User: A single tryptophan sits in this site, among strand and helix residues of a DUF6894 family protein from an unclassified Bradyrhizobium. The binder is an antibody Fv.

Target: MPRYVFRIRQGTYSSDVHVDLADHDAAWHEGAKVCSDLIRDVVEDLKDSPEWRLEVSDEADEPLYLFRLTAETFKKE

Starting binder: VH: EVKLVESGGGLVAPGGSLKLSCAASGFTRRAIIESWVRQTPEKRLEWVAYILAESSIKYYPDTVKGRFTISRDNAKNTLYLQMSSLKSEDTAIYYCIRRYLAPIYWGQGTTLTVSS VL: DVLMTQTPLSLPVSLGDQASISCRSSQTLLTSYGDNLLEWYLQKPGQSPKLLIYRASFRQSGVPDRFSGSGSGTDFTLKISRVEAEDLGVYYCFQSAHQPYTFGGGTKLEIK

How should I read the variants?

Reply: Structures and outcomes alike come from computational prediction, with no assay behind them. Numbering is sequential along each chain; H: and L: mark the binder's heavy and light chains, and target residues have no prefix. Each variant is compared with the parent sequence, the best so far, and replaces it only if predicted to improve.

User: The starting binder has no reliable pose, so its contacts are unknown. Judge H:Y100→W in CDR-H3: does binding drop?

Reply: No, predicted binding holds steady. The larger ring leaves the pose unresolved.

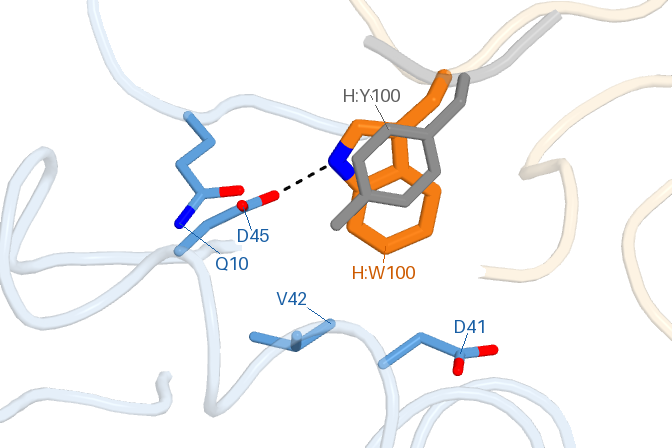
H:Y100→W near Q10, D41, V42 and D45, with the old side chain gray, the new one orange and target residues blue. Here and below, any dashes link polar atoms that lie close in one sampled model; some don't hold up in repeat predictions, and the text doesn't count them.

User: Does binding get worse or better with H:S55→A, at an equally unplaced CDR-H2 position?

Reply: Most likely neither, by prediction. Removing the hydroxyl yields no dependable pose.

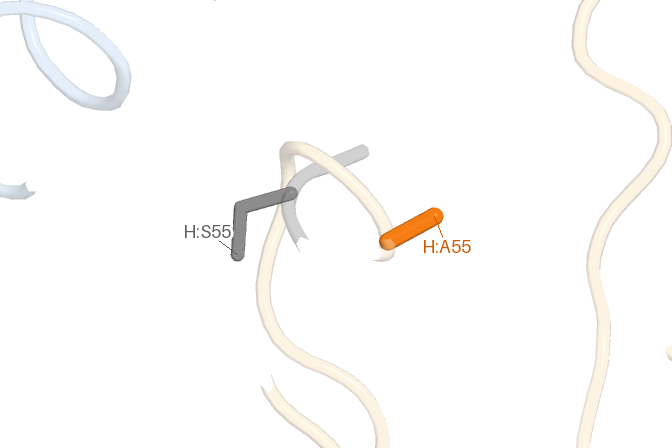
H:S55→A, with the old binder overlaid on the new pose and no target residue close enough to draw.

User: Characterise L:S32→T in CDR-L1, also without known contacts.

Reply: Neutral: modelled binding is unaltered. With the added methyl, placement remains uncertain.

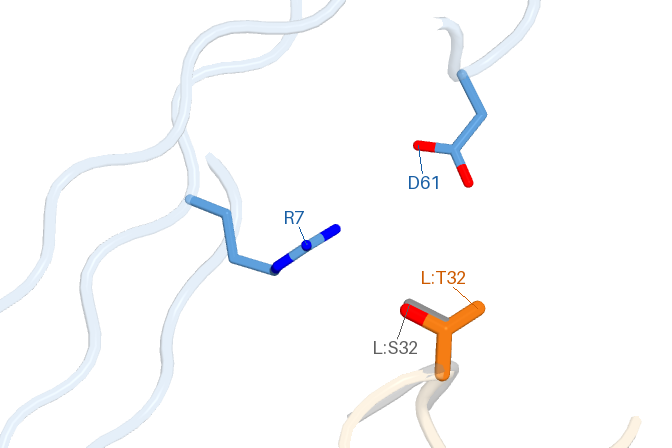
L:S32→T near R7 and D61, with the old binder overlaid on the new pose.

User: L:Q99 in CDR-L3 has no assigned partner either. What is the expected effect of L:Q99→E?

Reply: It is expected to have essentially no effect. The negative charge does not settle the pose.

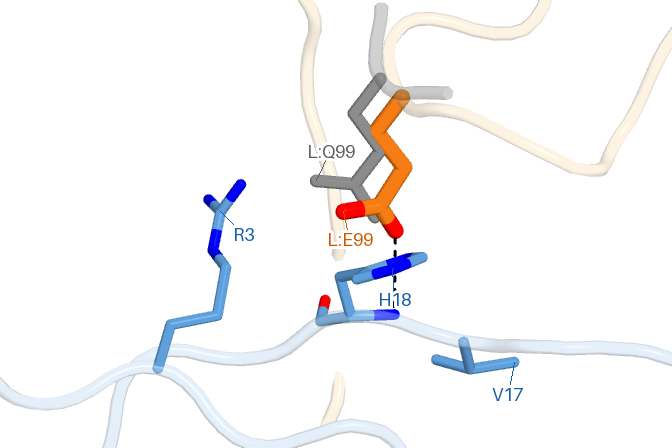
L:Q99→E near R3, V17 and H18.

User: Does L:T31→N, at another unplaced CDR-L1 position, leave affinity intact?

Reply: No, predicted affinity actually increases, making this the parent sequence. A credible pose appears, with the asparagine hydrogen-bonding to S14 and D16 and resting against D16. Its amide probably reaches strand partners that threonine cannot.

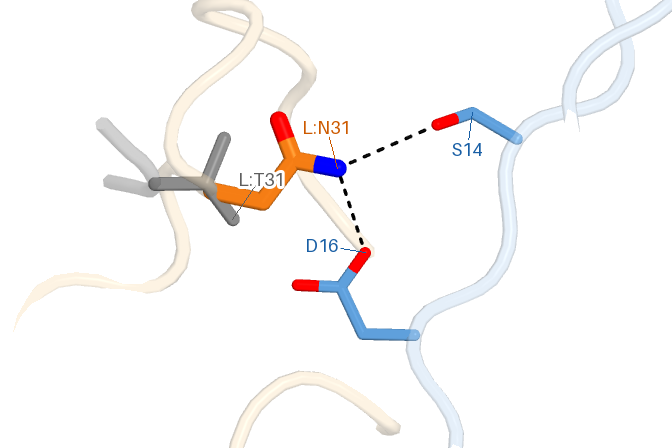
L:T31→N beside S14 and D16.

User: H:I57 in CDR-H2 lies against F6, V19 and E30. Does H:I57→R make the binder stick better?

Reply: No, it makes predicted binding worse. Arginine touches L21 and forms a salt bridge with E30 but leaves F6 and V19, while H:I32 loses L38. The lost hydrophobic packing seems to outweigh this bridge and gains elsewhere.

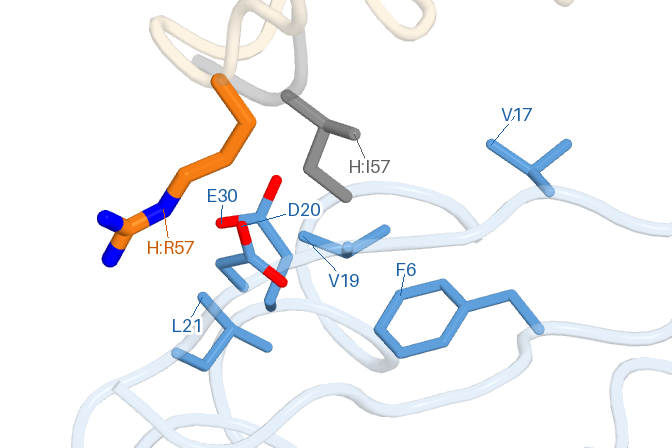
H:I57→R near F6, V19, L21 and E30.

User: H:A53 touches L38, H:A102 grazes Y13 and L:A97 grazes H18. L:R55, near the like-charged R9, contacts T12 and Y13 and bonds to T12's backbone. Judge H:A53→P, H:A102→S, L:R55→E and L:A97→L together: does binding drop?

Reply: Yes, predicted binding drops sharply, and the pose becomes unreliable. Any relief of repulsion with R9 fails to rescue this combination, and no single swap can be blamed.

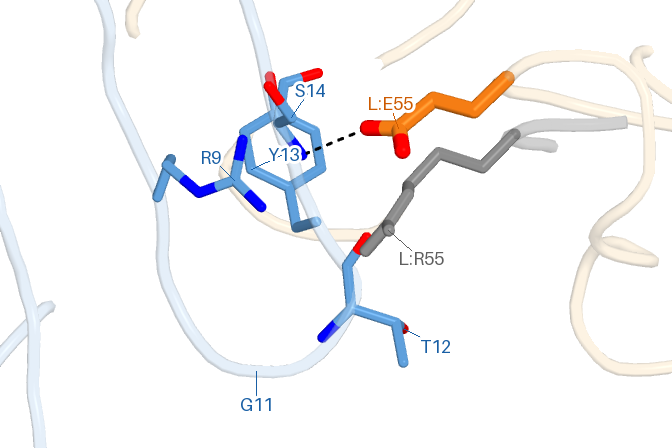
L:R55→E near R9, T12 and Y13.

User: L:D35 in CDR-L1 makes a salt bridge with R9 and a hydrogen bond to S14. Is binding worse or better with L:D35→P?

Reply: Much worse, most likely: the prediction no longer finds a trustworthy pose. Proline's side chain can make neither bond and may also distort the loop.

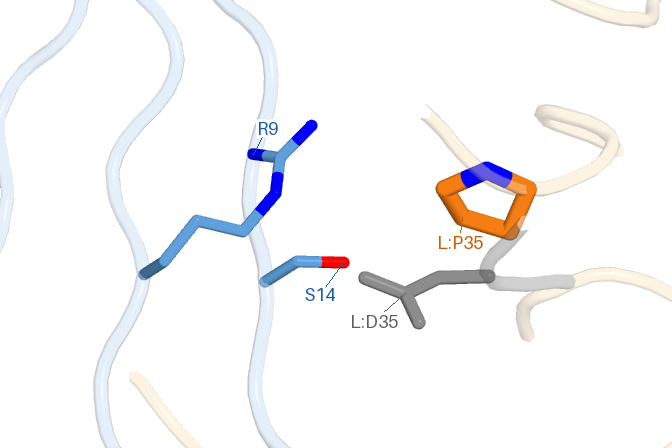
L:D35→P beside R9 and S14.

User: H:E54 in CDR-H2 only brushes D37. Characterise H:E54→G.

Reply: Favourable: modelled binding improves, and the swap is kept. Glycine's backbone hydrogen-bonds to D37, H:R30 settles against D37, and H:R29 gains a salt bridge with E44. Removing a carboxylate probably lets the loop approach this acidic helix.

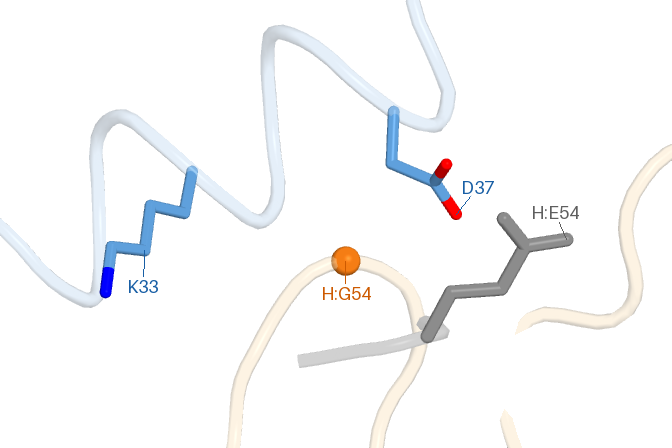
H:E54→G beside K33 and D37.

User: H:R29 in CDR-H1 touches D41 and pairs with E44 and D45; L:Y101 in CDR-L3 bonds to D16's backbone. What is expected of H:R29→K with L:Y101→R?

Reply: They are expected to enhance binding, and both enter the parent sequence. Lysine keeps the D45 salt bridge and bonds to D41's backbone, as H:Y100 now does too. Arginine retains the D16 backbone bond. Its added positive charge may suit this acidic target, but the swaps' contributions cannot be separated.

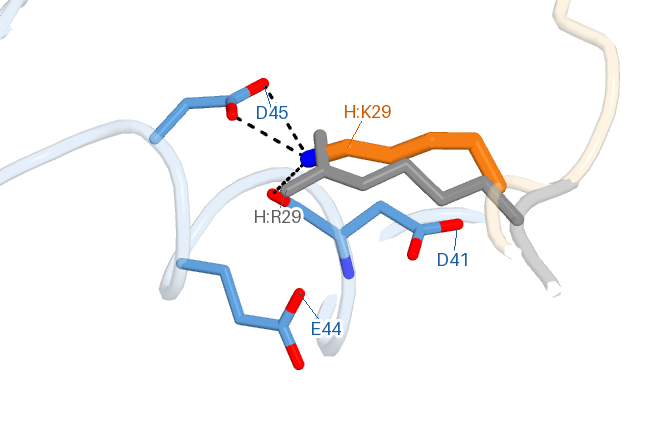
H:R29→K beside D41, E44 and D45.

User: L:N31 rests against D16 and hydrogen-bonds to it. Does L:N31→S leave affinity intact?

Reply: No, predicted affinity drops steeply. Serine only skims R7 and D16, and heavy-chain contacts with F6, L38 and D41 disappear. Like threonine, it is probably too short to anchor the strand.

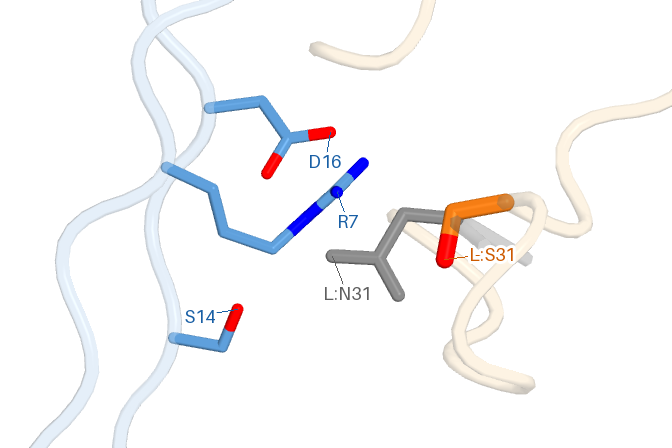
L:N31→S near R7, S14 and D16.

User: H:L101 in CDR-H3 touches Q10 and Y13. Does H:L101→F make the binder stick better?

Reply: Yes, it improves predicted binding and is carried forward. Phenylalanine keeps both contacts and adds I8, V42 and the site's tryptophan, W52. The ring appears to fill a hydrophobic hollow between strands and helix more fully than leucine.

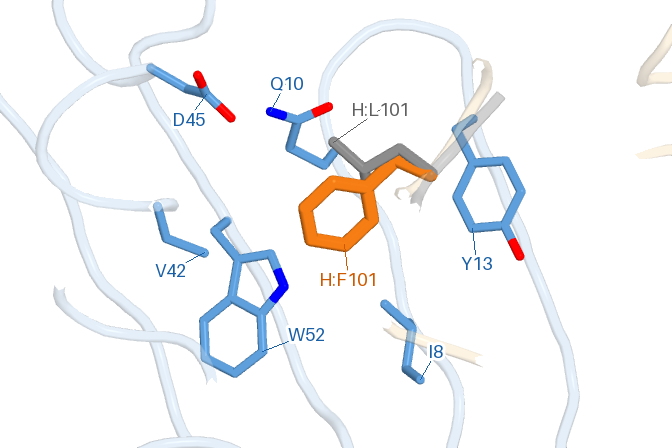
H:L101→F among I8, Q10, Y13, V42 and W52.

User: H:I32 meets I8 and L38, L:Y54 bonds to T12, L:F58 touches T12, and L:S96 grazes D16. Judge H:I32→F, L:Y54→H, L:F58→Y and L:S96→R together: does binding drop?

Reply: Yes, it drops heavily in the prediction. H:F32 trades L38 for S15, D16, V17 and V34, and L:R96 pairs with D16. However, L:H54 and L:Y58 hold no stable contact, and H:K29 loses its bonds to D41 and E44. The binder may have shifted, though the responsible swap is unclear.

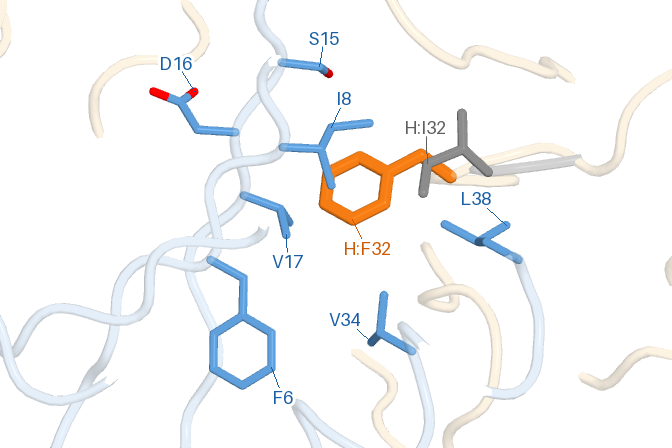
H:I32→F near I8, S15, D16, V17, V34 and L38.

User: H:I33 lightly touches S15 and V17, while L:S32 hydrogen-bonds to R7. Is binding worse or better with H:I33→T plus L:S32→P?

Reply: Worse, most likely, as modelled. Threonine only grazes V17, and proline leans on R7 and D61 without the hydrogen bond. H:K29 again loses its D41 and E44 bonds. Losing these polar links may matter, but neither swap is isolated.

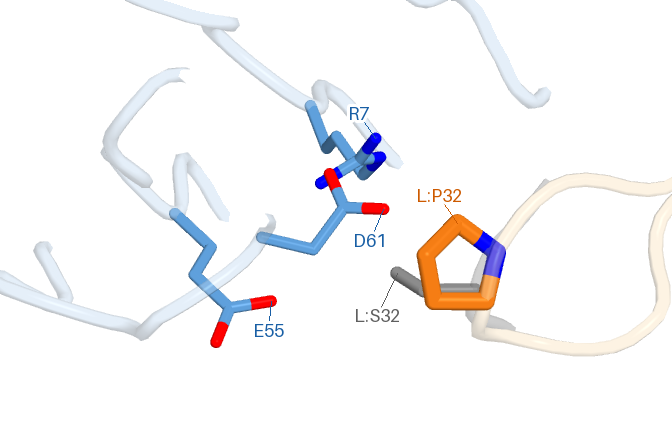
L:S32→P near R7, E55 and D61.

User: H:R30 pairs with D37 and bonds through its backbone to D41. H:I32 touches I8 and L38, L:F58 touches T12, and L:Q99 touches H18. Characterise H:R30→K, H:I32→L, L:F58→Y and L:Q99→E together.

Reply: Favourable: computed binding improves, and all four join the parent sequence. Lysine keeps arginine's links and adds a bond to D37's backbone, leucine meets I8 and Y13, and the light-chain swaps keep their partners. H:G54 regains a D37 bond lost with H:L101→F. A closer fit around D37 may help, but the credit belongs to the set.

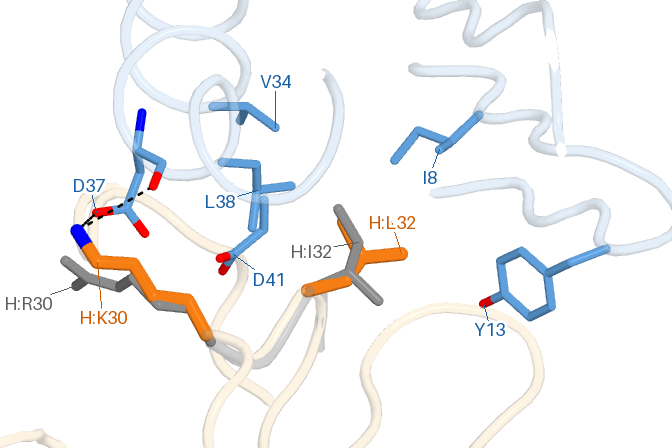
H:R30→K and H:I32→L near I8, Y13, D37, L38 and D41.

User: H:A53 in CDR-H2 sits against D37 and L38. What is expected of H:A53→V?

Reply: It is expected to have little effect, so alanine stays. Valine only brushes V34 and D37. H:G54 loses its D37 bond while H:S56 gains a backbone bond to E30, plausibly an even trade.

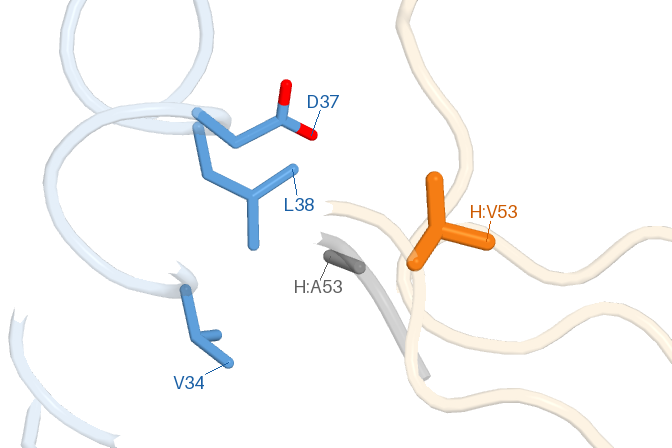
H:A53→V near V34, D37 and L38.

User: Framework residue L:Y54 bonds to T12 and lies against T12 and Y13. Does L:Y54→R leave affinity intact?

Reply: Yes, predicted affinity is intact, and tyrosine stays. Arginine keeps the T12 hydrogen bond without the packing, suggesting that the ring is dispensable here.

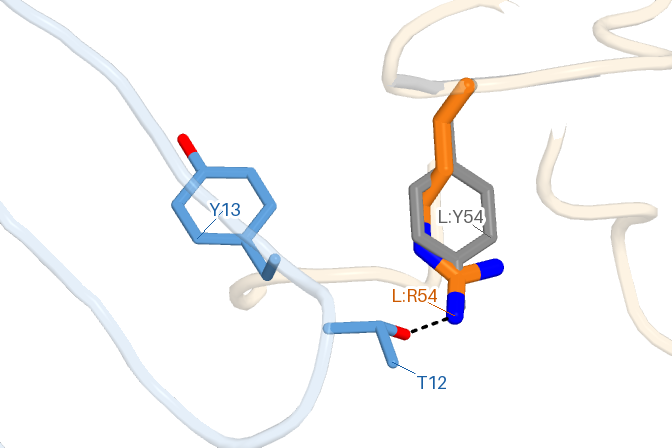
L:Y54→R beside T12 and Y13.

User: H:F101 contacts I8, Q10, Y13, V42 and W52; L:L37 in CDR-L1 touches S14 and D16. Does H:F101→H with L:L37→P make the binder stick better?

Reply: No, it makes predicted binding far worse. Histidine keeps I8 and Y13, touches S14 and bonds to S15, but leaves Q10, V42 and W52. Proline has no lasting contact. A polar ring may suit the hollow poorly, although the proline could equally be responsible.

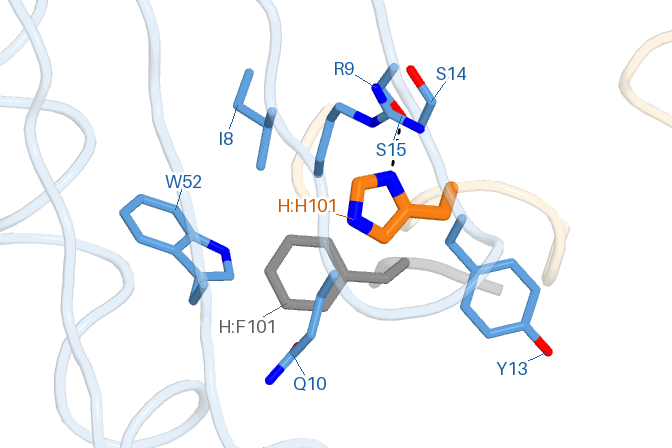
H:F101→H near I8, Q10, Y13, S14, S15 and W52.

User: Which design comes out best?

Reply: The parent sequence carrying H:R29→K, H:R30→K, H:I32→L, H:E54→G, H:L101→F, L:T31→N, L:F58→Y, L:Q99→E and L:Y101→R. Its interface is confidently modelled, and its predicted binding is far better than the starting binder's.

Best design: VH: EVKLVESGGGLVAPGGSLKLSCAASGFTKKALIESWVRQTPEKRLEWVAYILAGSSIKYYPDTVKGRFTISRDNAKNTLYLQMSSLKSEDTAIYYCIRRYFAPIYWGQGTTLTVSS VL: DVLMTQTPLSLPVSLGDQASISCRSSQTLLNSYGDNLLEWYLQKPGQSPKLLIYRASYRQSGVPDRFSGSGSGTDFTLKISRVEAEDLGVYYCFQSAHEPRTFGGGTKLEIK

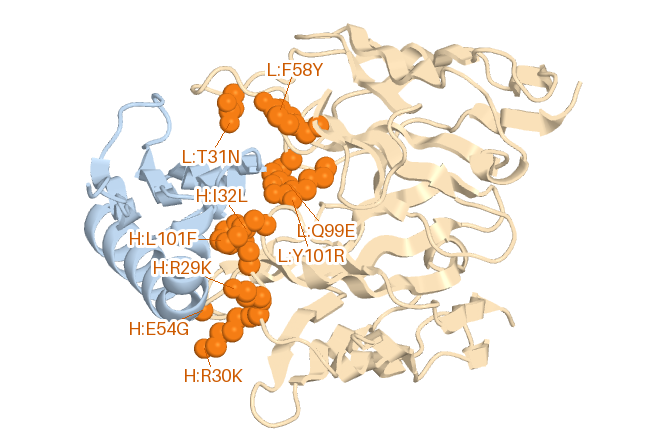
The whole final complex, with the target pale blue, the binder pale orange and side chains differing from the start as orange spheres.

User: What does this target want from a binder?

Reply: Along the strands, the predictions favour polar anchors: asparagine at L:31 for S14 and D16, and aspartate at L:35 for R9 and S14. They favour hydrophobic side chains at two spots, phenylalanine at H:101 against I8, Y13, V42 and W52, and isoleucine at H:57 against F6 and V19. Facing the acidic helix, they favour glycine at H:54 and retain positive charges at H:29 and H:30 for D37, E44 and D45, although lysine's advantage over arginine is never isolated.

They disfavour short hydroxyl side chains at L:31, proline at L:35, glutamate at H:54 and arginine at H:57. Other prolines appear only in losing combinations, so they warrant caution without individual blame.